# Editing a nanobody against a YCII-related domain-containing protein

The target was a YCII-related domain-containing protein from Sordariomycetes, possibly just one domain of it.

Target sequence: MSLFRRLNPIATQFTSIPLPARTLLRPSIASSSAPRHPSFPGIISPIRTMATPAKKTEWLVVIPDKEGVHEKRLEVRPKHFEGIKPFEESGKFKMGGAVLNEVPKDGNPQNFSFYGSTIIVVADTKEEVLDIIKKDIYTENGVWDIEKVQIWPVLLAFRNP

Starting nanobody, numbered sequentially along the chain: QVQLVESGGGSVQAGGSLRLSCAASGSVSNIYNMGWYRQAPGKQRELVAAITNNGLIVYADFVKGRFTISRDNAKNTVYLQMNSLKPEDTAVYYCKAVKKDDGDPSKVNSYWGQGTQVTVSS

In silico complex, binder last:
Amino acid sequence: MSLFRRLNPIATQFTSIPLPARTLLRPSIASSSAPRHPSFPGIISPIRTMATPAKKTEWLVVIPDKEGVHEKRLEVRPKHFEGIKPFEESGKFKMGGAVLNEVPKDGNPQNFSFYGSTIIVVADTKEEVLDIIKKDIYTENGVWDIEKVQIWPVLLAFRNP
Amino acid sequence: QVQLVESGGGSVQAGGSLRLSCAASGSVSNIYNMGWYRQAPGKQRELVAAITNNGLIVYADFVKGRFTISRDNAKNTVYLQMNSLKPEDTAVYYCKAVKKDDGDPSKVNSYWGQGTQVTVSS
Repeated sequence: MSLFRRLNPIATQFTSIPLPARTLLRPSIASSSAPRHPSFPGIISPIRTMATPAKKTEWLVVIPDKEGVHEKRLEVRPKHFEGIKPFEESGKFKMGGAVLNEVPKDGNPQNFSFYGSTIIVVADTKEEVLDIIKKDIYTENGVWDIEKVQIWPVLLAFRNP
Repeated sequence: QVQLVESGGGSVQAGGSLRLSCAASGSVSNIYNMGWYRQAPGKQRELVAAITNNGLIVYADFVKGRFTISRDNAKNTVYLQMNSLKPEDTAVYYCKAVKKDDGDPSKVNSYWGQGTQVTVSS
């Protein structure tokens, strides 16, 4: 926190940073309860020393399964895992797993009640996230219901082991 | 059975470019994923880039726009165009392919090439 007050030489040298002041960065009119910097109004726009790249956006994705796909999900699962490995290895996916309708009674996936999947994706835009999800083998094999996907940008405060 | 043959490695000065190629042969139907990994001496093998048969691409963070992966599905060949090379890019580069098992469609297998040396001098 103490270094936060330093002048950011790069930010102050962006002469044409037109925050689109004319595009109204005010809280959206769609809701007087829209979150604007929801929990930290002194937001650390943390820029430091050497031309530190802007922090990349993380997106929380929740993708429901289509109805009646339990067996298909399990059949396709090994191909899905192989397809997401490079994303995990690169750090493009920070978190991922199954979302369940209820706490399972045992560890046997045959007995799980799947709602769908969740992933945290590092991407510049929502459109990039959608493209990744649309091209996943679960989408191509009719497991994921892409028309019901939910995607939000997130700021994660912690990740415990 | 899939065989992967890399080519295009070599020595260049920092700032230079190389283009790697990896051709798959043998039982090449149903190759789902192809990619490039690298291993420098004393380090673990790490992802460089991967591409699926429908064109989904991922890059490791260290690539930072310097490398471009592409794929020719008709030739079962994957390419890595490496520009703006740095000494830190010195490594053996390995091609990887992932395909469905020919006998068990619920299994997948990984195949690796023998590697091609890339050396970037200051």

Every structure and outcome here was computed, and none was confirmed by experiment.

## Round 1: N54D + P105L

In the binder's CDR2, N54 hydrogen-bonded to target E140 and the backbone of target K135, while P105 in CDR3 made no steady contact. With N54D + P105L, predicted binding weakened sharply, and no reliable pose emerged. Aspartate probably suited the site poorly, lacking the amide donor and facing a glutamate, though the leucine may have contributed.

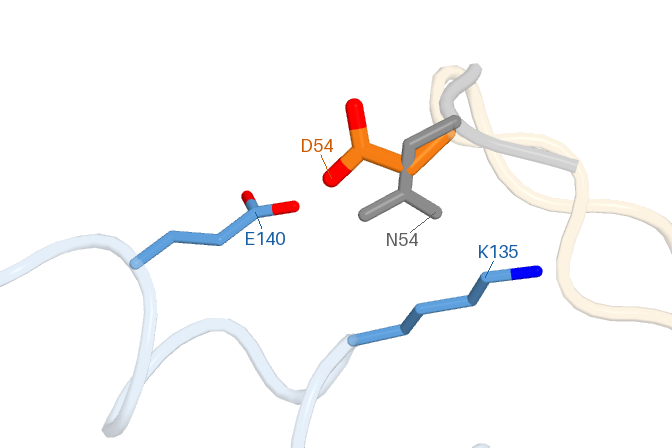
N54D overlaid on the earlier pose near target K135 and E140, with the old side chain gray, the new one orange and target residues blue. Here and below, any dashes link polar atoms that lie close in one sampled model; the text counts only contacts that most of the models share.

## Round 2: Y32G + V58F

Binder Y32, in CDR1, lay against target I137, and V58, in CDR2, against target P86, F87 and K92. In this model, Y32G + V58F appeared to leave the nanobody far worse at binding, without a convincing placement. Losing one ring, or crowding in another, could explain it.

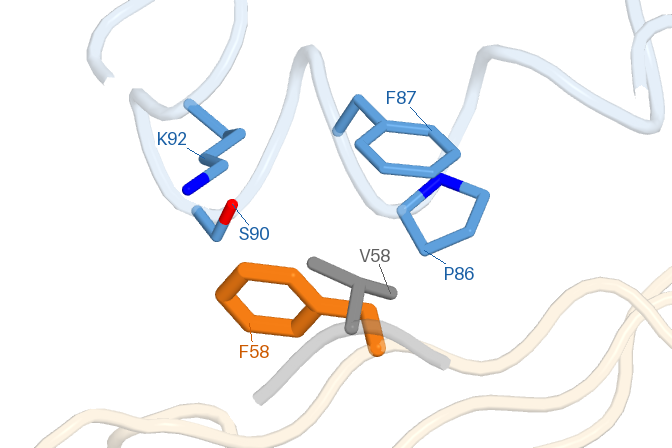
V58F with target P86, F87, S90 and K92.

## Round 3: V28I + S106D

Binder V28, in CDR1, had no lasting contact, and S106, in CDR3, grazed target P78. With V28I + S106D, the model suggested, the binder might well bind less avidly. Neither position changed partners, although binder V58 lost target K92. The contacts offered no clear explanation.

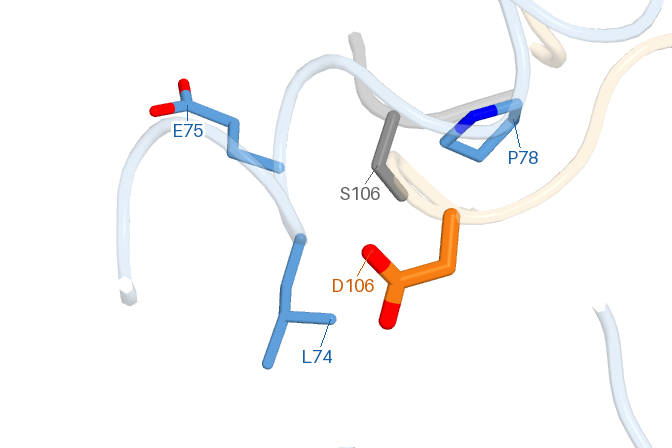
S106D with target L74, E75 and P78.

## Round 4: A50T + K100Y

Binder A50, in CDR2, rested on target P86, while K100, in CDR3, only brushed target K79. Honestly, the A50T + K100Y prediction looked like an improvement, and it became the reference. T50 kept P86, Y100 settled against target K79 and I137, and binder P105's backbone hydrogen-bonded to K79, while binder V58 lost target K92. Replacing a positive charge beside a lysine with a broad ring plausibly helped, though neither edit was tested alone.

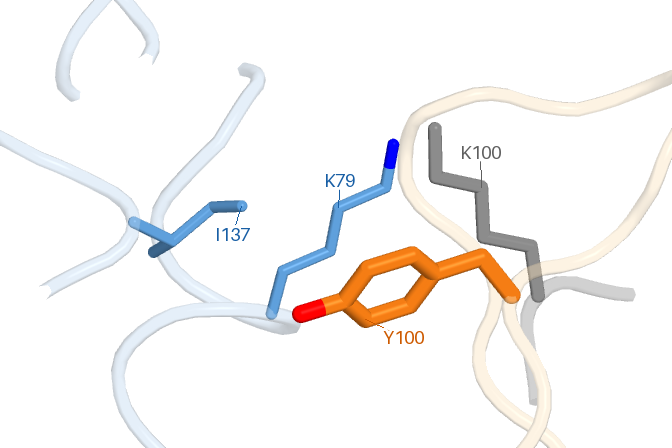
K100Y with target K79 and I137.

## Round 5: T50Y + V108G

Binder T50 sat on target P86, and V108, in CDR3, covered target K79 and E82. T50Y + V108G left the predicted hold looser than the reference's. Y50 still met P86, but G108 made no steady contact and binder P105 lost its hydrogen bond. New polar contacts, including a salt bridge from binder K96 to target E82, apparently could not offset the missing valine or the bulkier residue at 50.

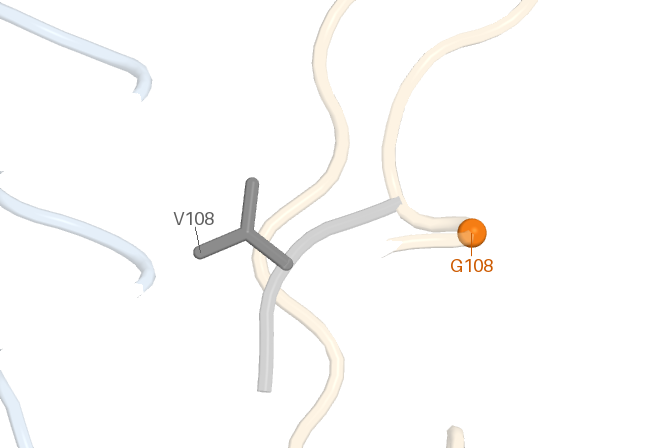
V108G, with the old binder overlaid on the new pose and no target residue near enough to draw.

## Round 6: L56A + S106F

Binder L56, in CDR2, nestled among target F87, I132 and K135, while S106 skimmed target E75 and P78. With L56A + S106F, computed binding fell steeply, leaving no trustworthy pose. Alanine was probably too short to fill that largely nonpolar patch, and the phenylalanine may also have been crowded.

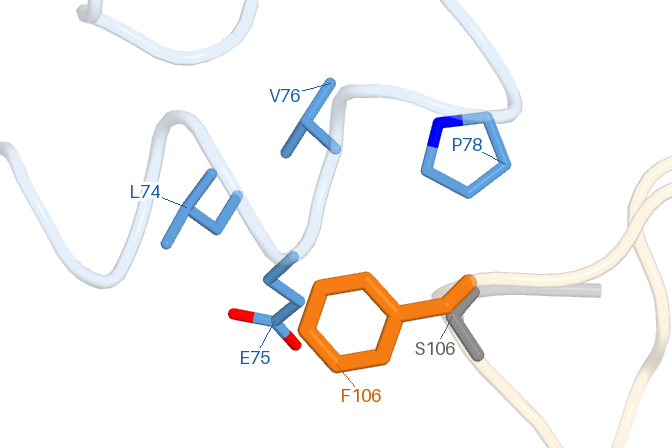
S106F overlaid on the earlier pose near target L74, E75, V76 and P78.

## Round 7: Y59K + V98F

Binder Y59, in CDR2, lightly touched target S90, and V98, in CDR3, leaned on target E82. In this model, Y59K + V98F appeared to make a worse binder. Both replacements kept those partners, and binder Y32 even regained contact with target I137, so the contacts left the decline unexplained.

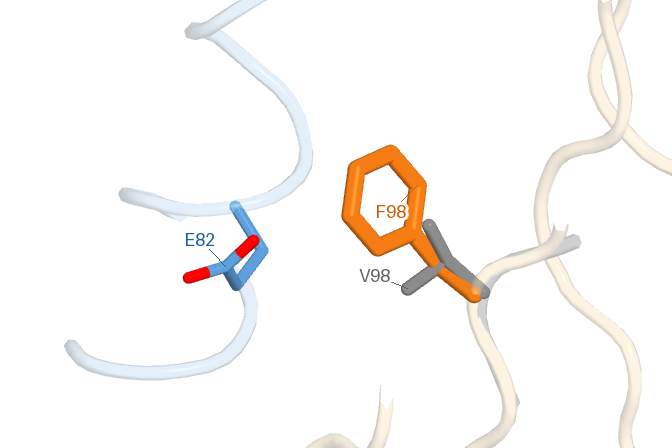
V98F with target E82.

## Round 8: L56K + V58T + V98Y

Binder L56 contacted target F87, I132 and K135, V58 contacted target P86 and F87, and V98 met target E82. With L56K + V58T + V98Y, the binder was expected to bind far less avidly, and its pose became uncertain. A charge and a hydroxyl probably suited the nonpolar patch badly, especially a lysine beside K135, though the tyrosine could have shared the blame.

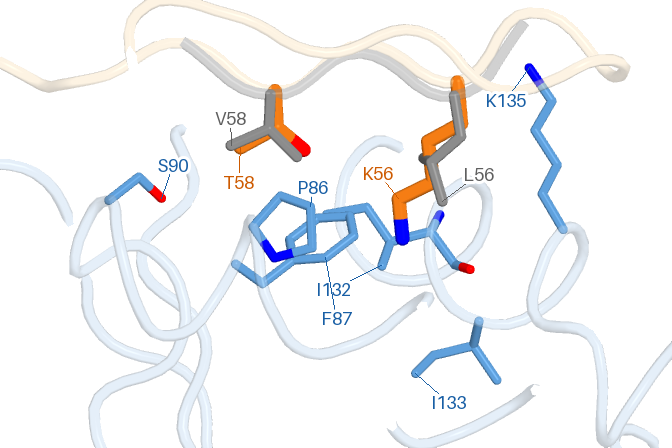
L56K + V58T overlaid on the earlier pose near target P86, F87, S90, I132, I133 and K135.

## Round 9: N54S + L56V

Binder N54 bridged target K135 and E140, next to L56 on target F87, I132 and K135. Frankly, the modelled N54S + L56V mutant looked like a step backward. S54 made no steady contact, V56 no longer reached I132, and binder Y100 lost target I137. Both replacements kept the original chemical character, so shorter reach was the likely problem.

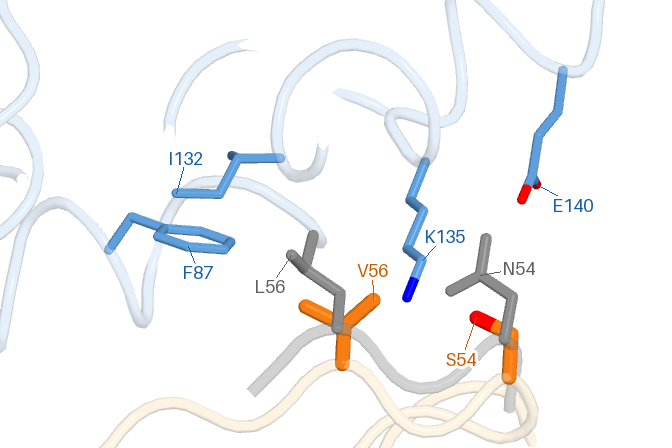
N54S + L56V with target F87, I132, K135 and E140.

## Round 10: N33F + T50G

Binder N33, in CDR1, barely reached target P86, on which T50 rested. N33F + T50G tightened the predicted hold and became the reference. F33 now lay on P86, while G50 had no steady contact. Binder V58 added target S90, and binder Y100 hydrogen-bonded to target K79's backbone. Aromatic rings sit well against proline, and glycine may have made room for this one.

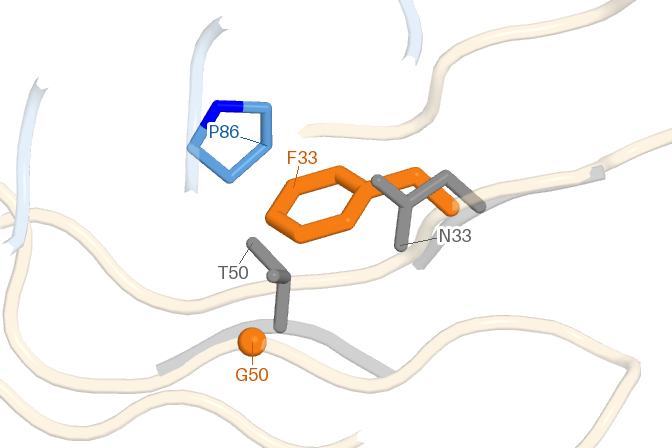
N33F + T50G with target P86.

## Round 11: V58W + V98Y

Binder V58 touched target P86, F87, S90 and K92, whereas V98 now only grazed target E82. With V58W + V98Y, predicted binding dropped heavily, and no dependable pose remained. Tryptophan may have overfilled the site, as phenylalanine may have earlier, but V98Y had also appeared in a poor variant.

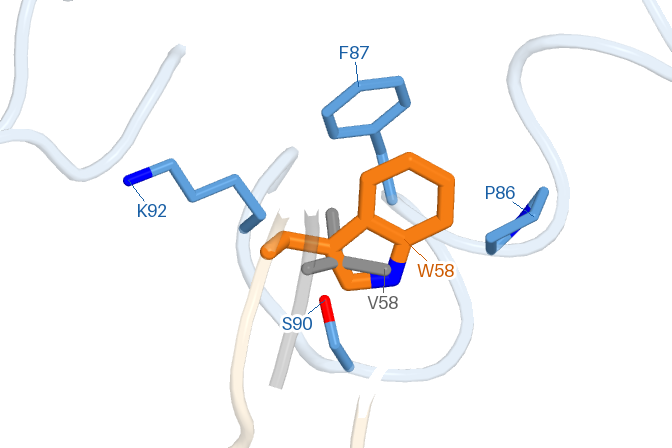
V58W with target P86, F87, S90 and K92.

## Round 12: Y100F + P105E

Binder Y100 lay against target K79 and I137 and hydrogen-bonded to K79's backbone. Binder P105 touched target E75, with its own backbone bonded to K79. In this model, Y100F + P105E seemed to leave binding about the same, so the reference stayed. F100 kept the packing without the hydrogen bond, suggesting the hydroxyl was dispensable. E105 formed a salt bridge with K79, perhaps offset by repulsion from E75.

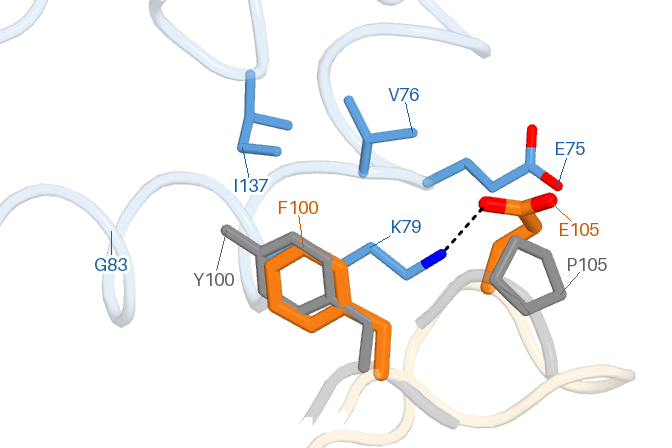
Y100F + P105E with target E75, V76, K79, G83 and I137.

## Round 13: N54Y + V108Y

Binder N54 hydrogen-bonded to target K135 and E140, and V108 pressed on target E82. With N54Y + V108Y, the prediction pointed to much less avid binding, with no credible pose. Tyrosine probably could not reproduce the compact amide's bonding geometry, although extra bulk at 108 might also have hurt.

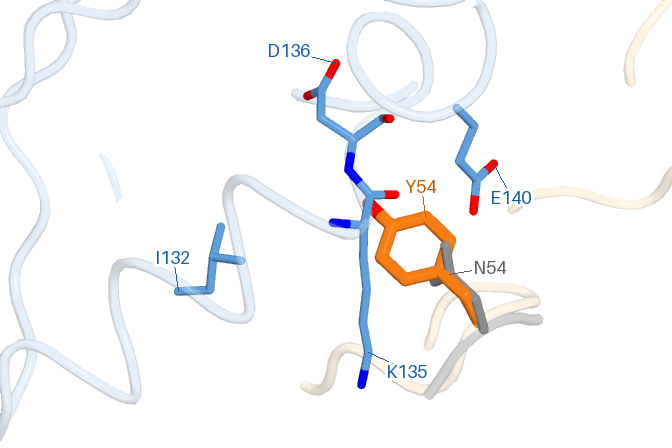
N54Y overlaid on the earlier pose near target I132, K135, D136 and E140.

## Round 14: Y100V + S110D

Binder Y100 spanned target K79 and I137, while S110, in CDR3, brushed target E82. The Y100V + S110D mutant looked like a large step backward in the prediction, and could not be placed reliably. Valine offered less reach, and aspartate would have brought a like charge near E82, so either could have been responsible.

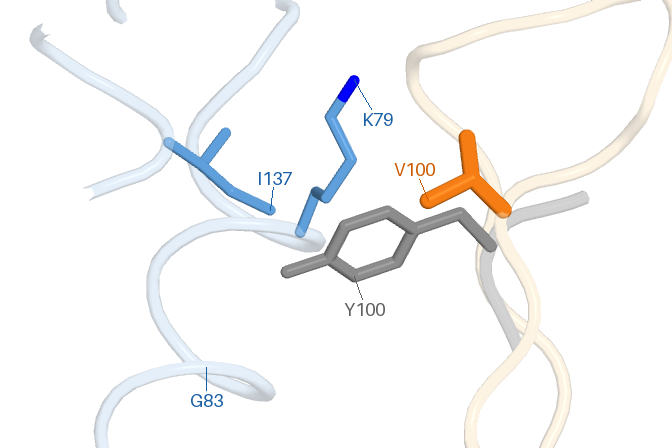
Y100V with target K79, G83 and I137.

## Round 15: T52Y + Y100P + S106T

Binder T52, in CDR2, had no steady partner, Y100 spanned target K79 and I137, and S106 skimmed target E75, P78 and K79. T52Y + Y100P + S106T left the predicted hold about as it was, and was not carried forward. In a shifted pose, Y52 lay across target G83, P86 and F87 and hydrogen-bonded to G83's backbone. P100 kept only K79, and T106 grazed P78. The gain at 52 may have balanced the loss at 100.

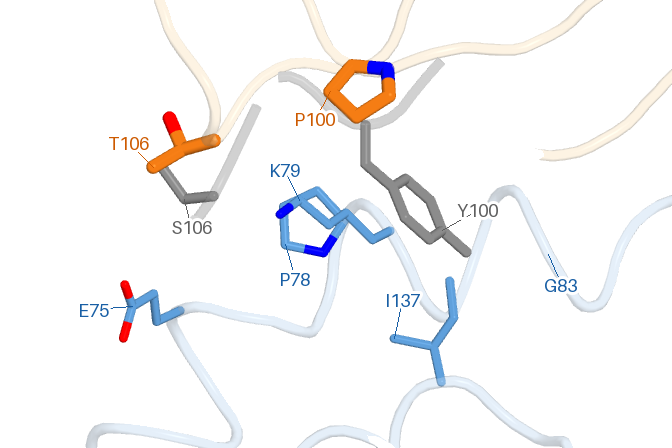
Y100P + S106T with target E75, P78, K79, G83 and I137.

## Round 16: Y100A + S110D

The reference still had Y100 on target K79 and I137, and S110 at the edge of target E82. With Y100A + S110D, computed binding weakened greatly, again without a reliable pose. Since losing the ring had been tolerated in round 15, suspicion fell on the recurring S110D, although Y52 may have compensated in that round.

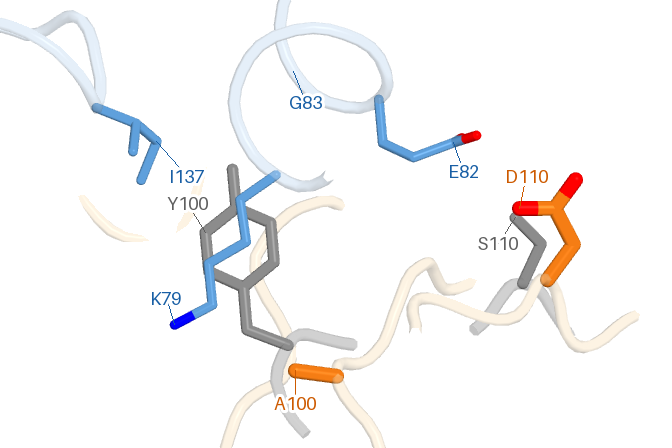
Y100A + S110D with target K79, E82, G83 and I137.

## Round 17: G50A + T52Y + S106T

Binder G50 and T52 lacked steady contacts, and S106 lightly touched target E75, P78 and K79. In this model, G50A + T52Y + S106T appeared to make a better binder, which became the reference. A50 met target P86, Y52 again covered target G83, P86 and F87 with its hydrogen bond to G83, and binder F33 added target E82. T106 stayed peripheral. Compared with round 15, keeping Y100, restoring A50, or both seemed to make the difference, even though Y100 lost its hydrogen bond.

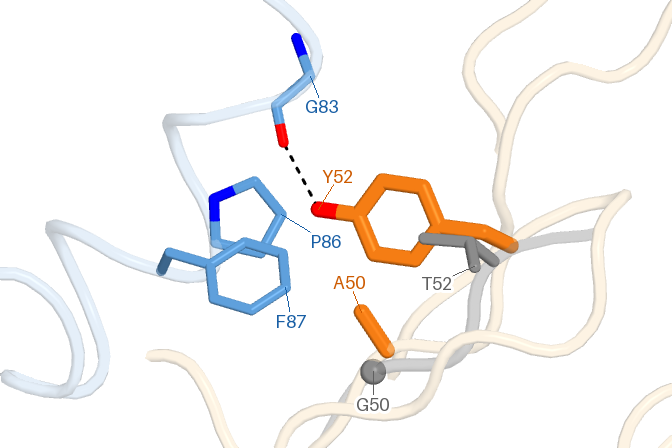
G50A + T52Y with target G83, P86 and F87.

## What the predictions favor

The best design came from round 17 and carried N33F + T52Y + K100Y + S106T, with position 50 back at alanine. It had a confidently modelled interface and far better predicted binding than the start.

Final sequence: QVQLVESGGGSVQAGGSLRLSCAASGSVSNIYFMGWYRQAPGKQRELVAAIYNNGLIVYADFVKGRFTISRDNAKNTVYLQMNSLKPEDTAVYYCKAVKYDDGDPTKVNSYWGQGTQVTVSS

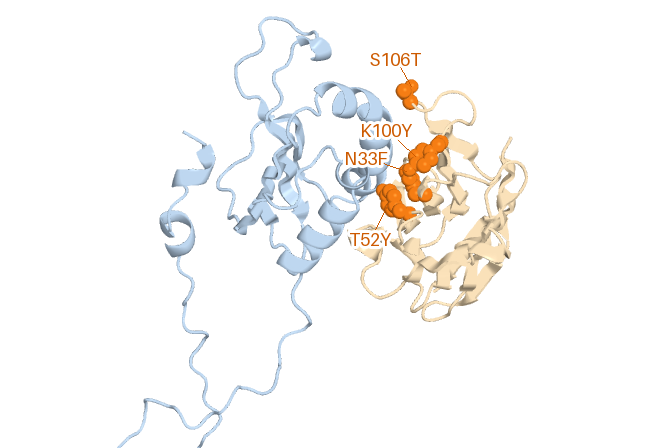
The final complex, with the target pale blue, the binder pale orange and side chains that differ from the start as orange spheres.

The predictions favored covering the target's helical surface around G83, P86 and F87 with aromatic rings at binder 33 and 52, a small residue at 50 and a compact valine at 58. Alongside, they favored leucine at binder 56 to reach target I132, and asparagine at 54 to bond with target K135 and E140. Binder Y32 and an aromatic at 100 covered target I137, with the latter and V108 meeting target K79. In the framework, never edited, Y37 bonded to target E89, L47 lay on target P86, E89 and S90, and D61 paired with target K56.

Because edits always came in combination, individual preferences remain inferences. The predictions argued against replacing binder N54, shortening or charging L56, stripping the side chains from 32 or 108, putting aromatics at 58 or 98, and placing aspartate at 106 or 110, near the target's acidic E75 and E82.